# Mutations in a minibinder modeled against LptC

## The starting interface

The starting design is a 90-residue minibinder that lays its first strand alongside a strand of its target, the LPS export ABC transporter periplasmic protein LptC from a Deltaproteobacteria bacterium.

Target sequence: MSEASLPPEGPADLVLQEVAFARLADGQISSRGTAEQLTYRRSAGRLLASQAALRLPPRPGSGLAPLGLLYLSAPRVEAETTARRGEGSQGVRLDSERGDRARTERVTYDGSRELVTSESALAAQGPGYRVRSRGFVARADGSEVQLVGGVAGRISGGGR

Starting design: GRITNGTLFVGKLRDPDSDPDDPDWLNAVVVFPDDPDDPVDIVNLKRIVDPDNRETNLELFNRLRDGGARLIYQDDDIRVYLATDEQLDQ

Modelled complex:
Amino acid sequence: MSEASLPPEGPADLVLQEVAFARLADGQISSRGTAEQLTYRRSAGRLLASQAALRLPPRPGSGLAPLGLLYLSAPRVEAETTARRGEGSQGVRLDSERGDRARTERVTYDGSRELVTSESALAAQGPGYRVRSRGFVARADGSEVQLVGGVAGRISGGGR
Amino acid sequence: GRITNGTLFVGKLRDPDSDPDDPDWLNAVVVFPDDPDDPVDIVNLKRIVDPDNRETNLELFNRLRDGGARLIYQDDDIRVYLATDEQLDQ
């Protein structure tokens, strides 16, 4: 008899390997991704993913649309099951179809405020720009990005 | 049709009754709805891996349920089903 059910007393209630996932909005896939492992701890209300990778198609009219398809990844992602919050850490990477690249150690997402923030050093570059900062605060739709602390960079032919 | 918001994961779950040095792996489908009271149409599982499949999410959910996919865990946030390889490929 299989004991694949999730007993309440285990150290993790669920551990999956070779994971594929999809986010649904209005019955349609809005994003999809993979992870090597997904761990669910019911008592903490948290999900943990290892080696997570996410594809975000462009949303027409958003501040991120000019970048095209986005690829995000992190070795570690934690998410709260009820609060639309998450954190990527241990080296968060963003790459875009347009050729943008961003790297930082940790990023926090607060879905209730639609904010993406980091207190970790950011290195970003793309067509006509290269910037570094000590952190950032951004709206999730890309409409505003505020670089924080120690900003340095080059801009050629245009702004961000 | 129904409008569904949430996240669906498909992955391999280690069978706890199998040998830890040579484990058996089970297919797990985890459904994580944004609203736990709403019915959740399971995204076509093949569509997560293969975008050419056109089966509707409702048809897939009904096939998993009717084809013997076994609900093995449920709480306020998630439901977990075991599915066979055949169920995932259709």

Binder residues Gly6, Leu8, Val10 and Lys12 form backbone hydrogen bonds with target Leu24, Ala22, Ala20 and Gln17, respectively. Binder Phe9 and Leu13 rest on hydrophobic side chains, while the later strands reach toward target Tyr40 and Thr81. All structures and effects on binding described here are computed, and none has been tested experimentally.

Each variant is built on and compared with the current lead, initially the starting design. Mutations are always in the binder.

## The periphery and the Tyr40 region

The first variant has glutamine in place of Asp38, alanine in place of Glu59 and aspartate in place of Glu86, all at sites without steady target contact. It performs about as well as the current lead in silico and is set aside. The replacements also stay clear of the target.

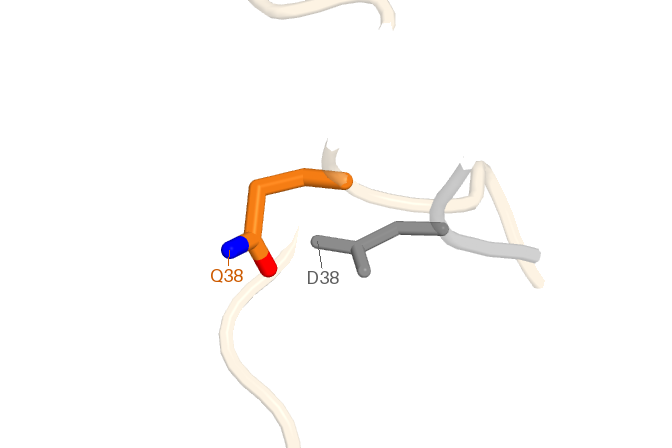
Glutamine in place of Asp38, with no target residue near enough to draw; close-ups show old side chains in gray, new ones in orange and target residues in blue. Dashes in these pictures mark polar contacts in a single prediction; the text follows the consensus of the predictions, so the two can differ.

Threonine in place of Asp75 alters a fourth-strand residue that hydrogen-bonds to target Tyr40 and leans on Tyr40 and Arg42. Little effect is expected, and the aspartate stays. Threonine preserves the hydrogen bond and the Arg42 contact, suggesting that a negative charge is dispensable here.

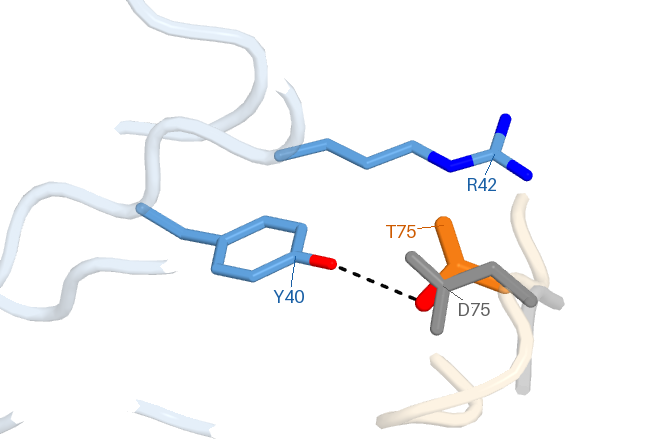
Threonine in place of Asp75, with target Tyr40 and Arg42.

## The paired strand and its neighbors

Arginine in place of Trp25, a second-strand residue lying against target Gln17, comes with histidine in place of Pro51 and phenylalanine in place of Leu82, neither a contact site. This variant underperforms in silico. Arg25 forms a salt bridge with target Glu18, but the pose shifts, and binder Lys12 and Asp75 lose contacts. The new charge pair apparently cannot offset the rearrangement, which could stem from any of the mutations.

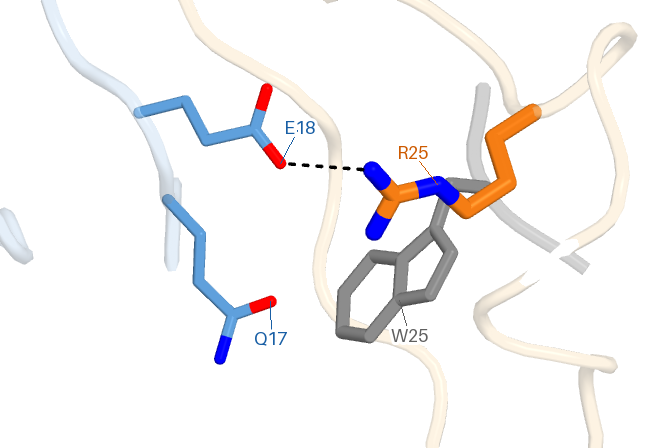
Arginine in place of Trp25, with target Gln17 and Glu18.

Another variant puts tryptophan in place of Phe9, tyrosine in place of Val10 and isoleucine in place of Leu13. In this first-strand segment, Phe9 covers target Val19, Phe21 and Leu38, Val10 pairs with Ala20, and Leu13 meets Leu14 and Leu16. The combination is expected to hurt. Tyr10 keeps the backbone pairing and Trp9 additionally reaches target Leu47, but binder Phe32 loses its Leu47 contact and Ile13 only grazes the target. Shape may therefore matter as much as hydrophobicity.

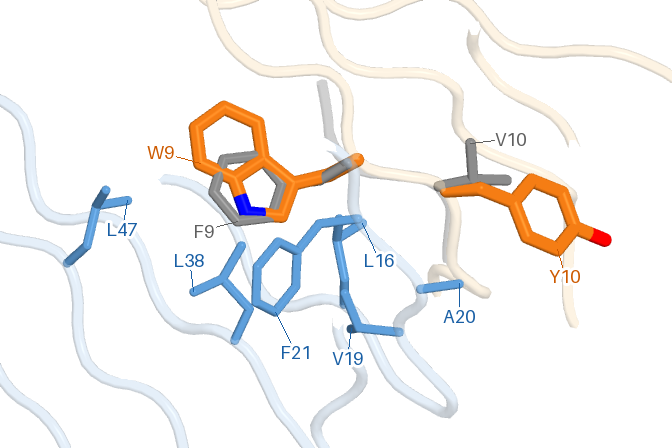
Tryptophan in place of Phe9 and tyrosine in place of Val10, with target Val19, Ala20, Phe21, Leu38 and Leu47.

Arginine in place of Phe9 alters the same hydrophobic contact, alongside histidine in place of Lys12, which sits against target Gln17, and alanine in place of Arg47, a loop residue with no steady partner. The variant underperforms severely in silico. It yields no reliable bound arrangement, so its contacts cannot be read. Burying a charge among nonpolar side chains is a plausible cause, though Arg9 is not tested alone.

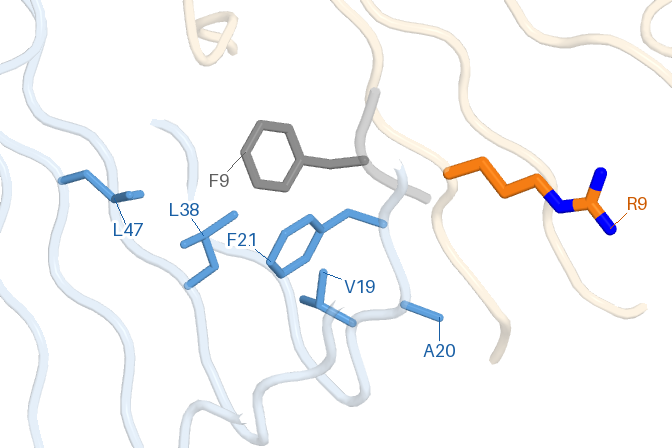
Arginine in place of Phe9, with target Val19, Phe21, Leu38 and Leu47.

## Loops and supporting contacts

Glutamate in place of Asp17 lengthens a loop side chain that has no lasting target contact. The prediction is essentially unchanged, and Asp17 remains. Glutamate carries the same charge and finds no steady partner either.

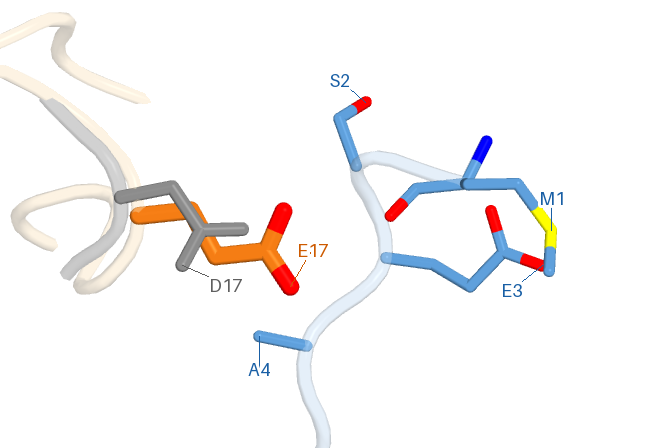
Glutamate in place of Asp17, with target Met1, Ser2, Glu3 and Ala4.

Isoleucine in place of Phe32 changes a second-strand residue touching target Leu47 and Thr81. With it come glutamine in place of Asp38 and serine in place of Thr84, both at noncontacting loop sites. This variant outperforms the current lead in silico, and all three mutations are carried forward. Ile32 retains only the Leu47 contact, and binder Asp75 leaves target Arg42. A smaller, strand-favoring side chain may fit better, but the contacts do not explain the gain.

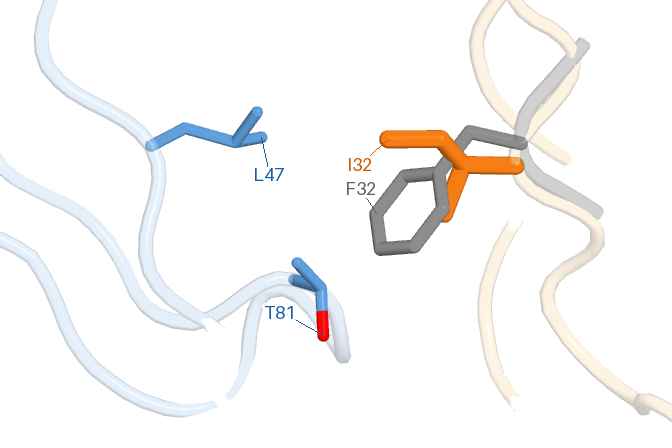
Isoleucine in place of Phe32, with target Leu47 and Thr81.

Next are methionine in place of Ile3, alanine in place of Leu13 and serine in place of Asp77. Ile3 lies on target Asp26, Leu13 on Leu14 and Leu16, and Asp77 hydrogen-bonds to Thr81. Together they are expected to hurt. All three replacements merely brush the target, so lost hydrophobic packing and the missing hydrogen bond could each contribute.

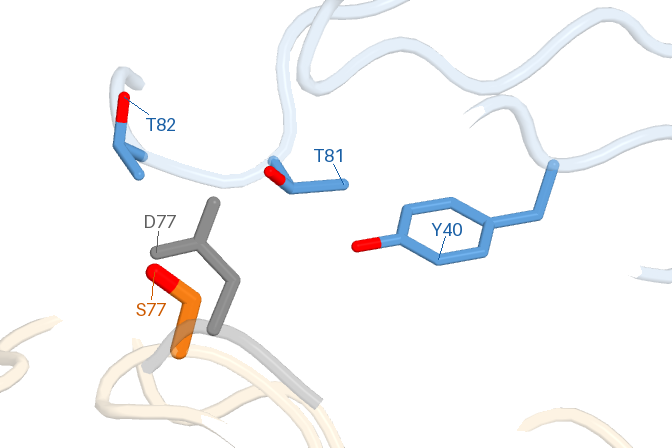
Serine in place of Asp77, with target Tyr40, Thr81 and Thr82.

## The helix and the paired strand

Valine in place of Thr56 removes a hydroxyl from a first-helix position with no steady contact. It is expected neither to help nor to hurt appreciably and is not kept. Val56 does settle against target Ala20 and Phe21, so an added contact need not improve the prediction.

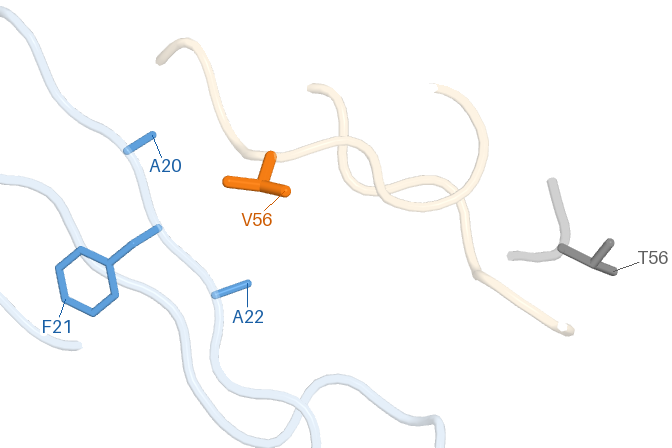
Valine in place of Thr56, with target Ala20, Phe21 and Ala22 and the old binder overlaid on the new pose.

A further variant combines leucine in place of Ile3, alanine in place of Arg47 and leucine in place of Pro51. In the current lead, Ile3 touches target Asp26, the Arg47 backbone hydrogen-bonds to target Arg32, and Pro51 grazes Arg32. The result is a near tie in silico, and the current lead stands. Leu51 packs against Arg32 while Leu3 and Ala47 make only glancing contact, so gains and losses may cancel.

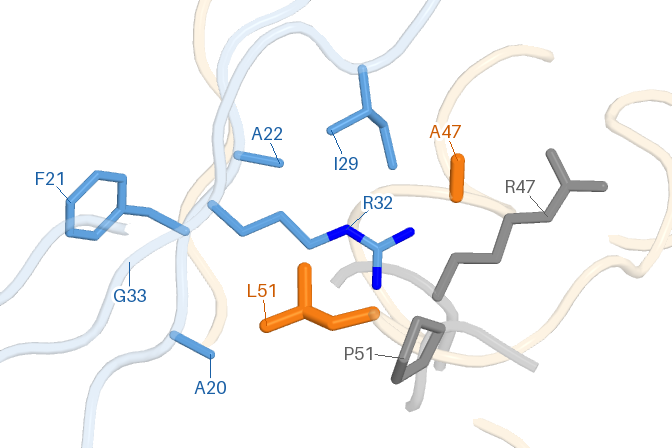
Leucine in place of Pro51 and alanine in place of Arg47, with target Ala20 to Ala22, Ile29 and Arg32 and the old binder overlaid on the new pose.

Glutamate in place of Asp41, methionine in place of Arg54 and glutamate in place of Gln74 affect the third strand, first helix and fourth strand. None of the original residues steadily touches the target. This set is expected to help and becomes the current lead. Met54 lies across target Ala20, Phe21 and Ala22, while the glutamates make no steady contact. The pose shifts, giving binder Lys12 a salt bridge to target Glu18 and binder Arg14 a backbone pairing with Val15, although binder Ile3 and Ile48 lose packing. A flexible nonpolar chain plausibly suits this surface better than arginine, but its contribution is not isolated.

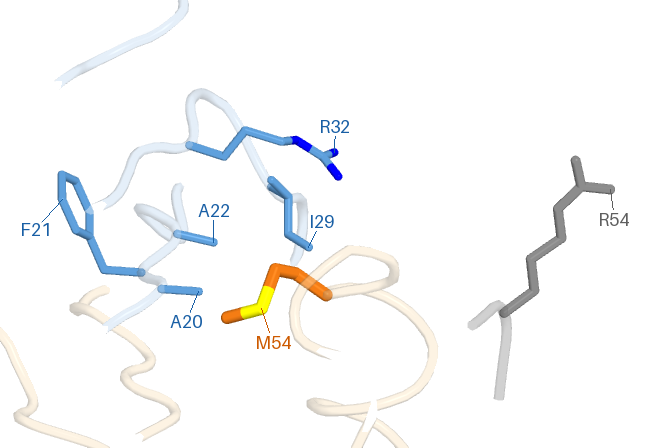
Methionine in place of Arg54, with target Ala20, Phe21, Ala22, Ile29 and Arg32 and the old binder overlaid on the new pose.

Glutamate in place of Gly11, proline in place of Lys12 and asparagine in place of Leu13 rewrite a stretch of the first strand. Gly11 skims target Gln17 and Glu18, Lys12 bonds to both, and Leu13 rests on Leu14 and Leu16. The variant is expected to hurt greatly. The pose moves, all three positions disengage, and binder Arg14 and Trp25 separate from target Val15. Proline lacks the backbone hydrogen used in strand pairing and asparagine is polar, so both likely disrupt this segment.

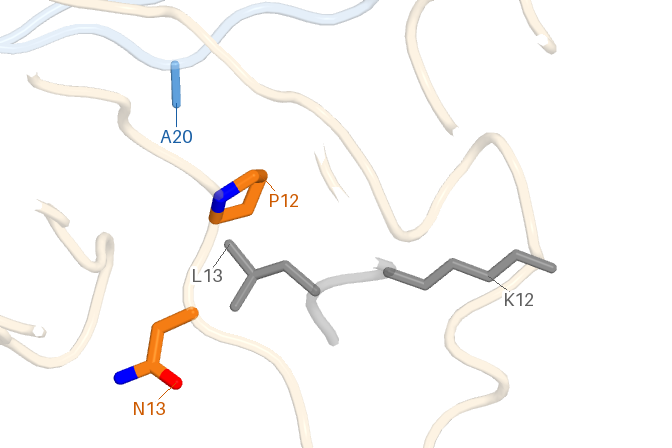
Proline in place of Lys12 and asparagine in place of Leu13, with target Ala20 and the old binder overlaid on the new pose.

Methionine in place of Val29 enlarges a second-strand residue without steady target contact. It outperforms the current lead in silico and is retained. Met29 makes no steady contact either, but binder Thr7 now packs against target Phe21. The effect is presumably indirect, perhaps through packing within the binder.

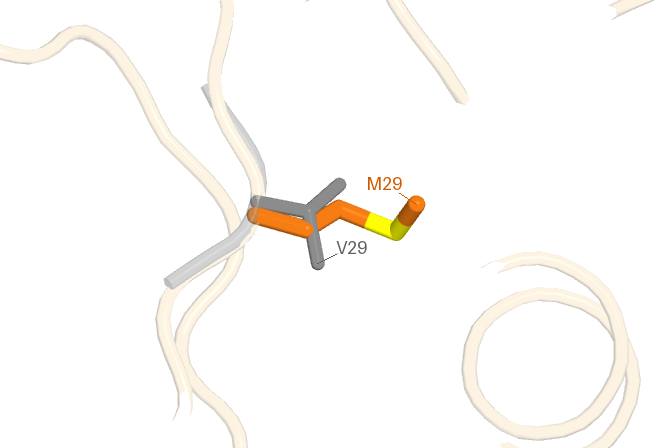
Methionine in place of Val29, with no target residue near enough to draw.

Isoleucine in place of Met54 changes the helix residue spanning target Ala20, Phe21 and Ala22. The mutation underperforms in silico. Ile54 keeps those contacts and adds target Ile29, but binder Thr7 loses a hydrogen bond to target Arg23. Branching near the backbone may suit this helical site less well than methionine's flexibility.

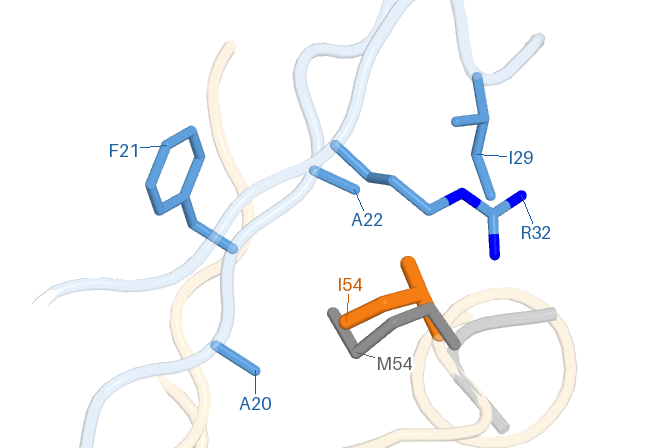
Isoleucine in place of Met54, with target Ala20, Phe21, Ala22, Ile29 and Arg32.

Valine in place of Leu8 shortens a first-strand residue whose backbone pairs with target Ala22. This is expected to hurt. Val8 keeps the pairing and touches target Leu24, but binder Met54 comes away from Ala20, suggesting that leucine helps position the helix.

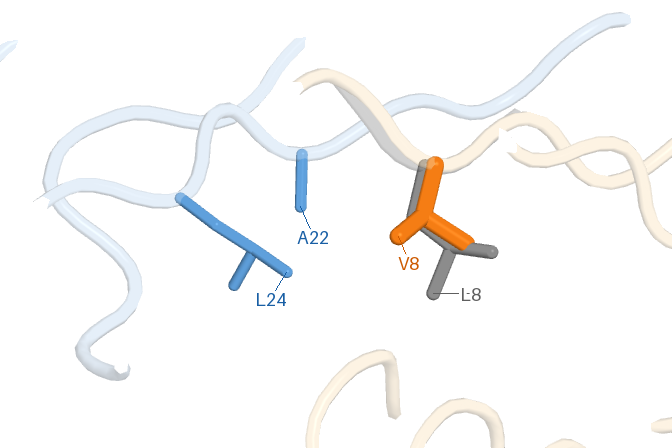
Valine in place of Leu8, with target Ala22 and Leu24.

## The complete interface

The best design is the variant that introduces Met29, and it also carries Ile32, Gln38, Glu41, Met54, Glu74 and Ser84. It far outperforms the starting design in silico, with a confidently predicted interface.

Final design: GRITNGTLFVGKLRDPDSDPDDPDWLNAMVVIPDDPDQPVEIVNLKRIVDPDNMETNLELFNRLRDGGARLIYEDDDIRVYLASDEQLDQ

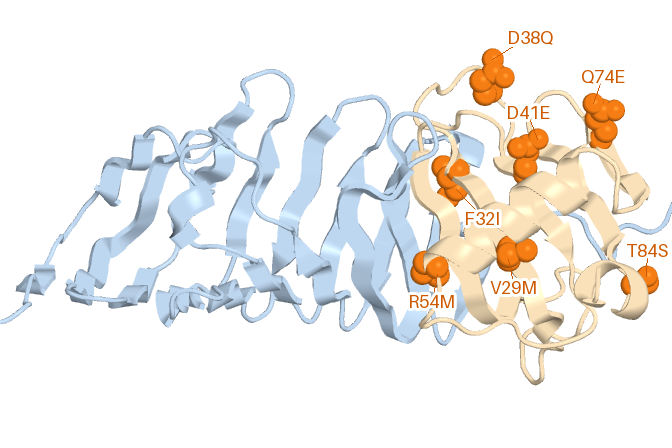
The final complex, with the target in pale blue, the binder in pale orange and side chains that differ from the start as orange spheres.

The predictions favor an unbroken binder strand, from Gly6 to Arg14, paired with the target between Leu24 and Val15. They favor phenylalanine at position 9 over target Val19, Phe21 and Leu38, leucine at 13 against target Leu14 and Leu16, and flexible methionine at 54 across target Ala20 to Ala22. Leu8 and Met29 appear to support this arrangement indirectly. The final model also has binder Trp25 on target Val15 and Gln17 and binder Ile32 on Tyr40, while binder Lys12, Asp34, Glu55 and Asp77 form salt bridges with target Glu18, Arg23, Arg32 and Arg42, respectively.

The predictions disfavor valine at position 8 and isoleucine at 54. Less certainly, because these mutations come in groups, they argue against charge or extra bulk at 9, proline within the paired strand, and smaller, polar or beta-branched side chains at 13.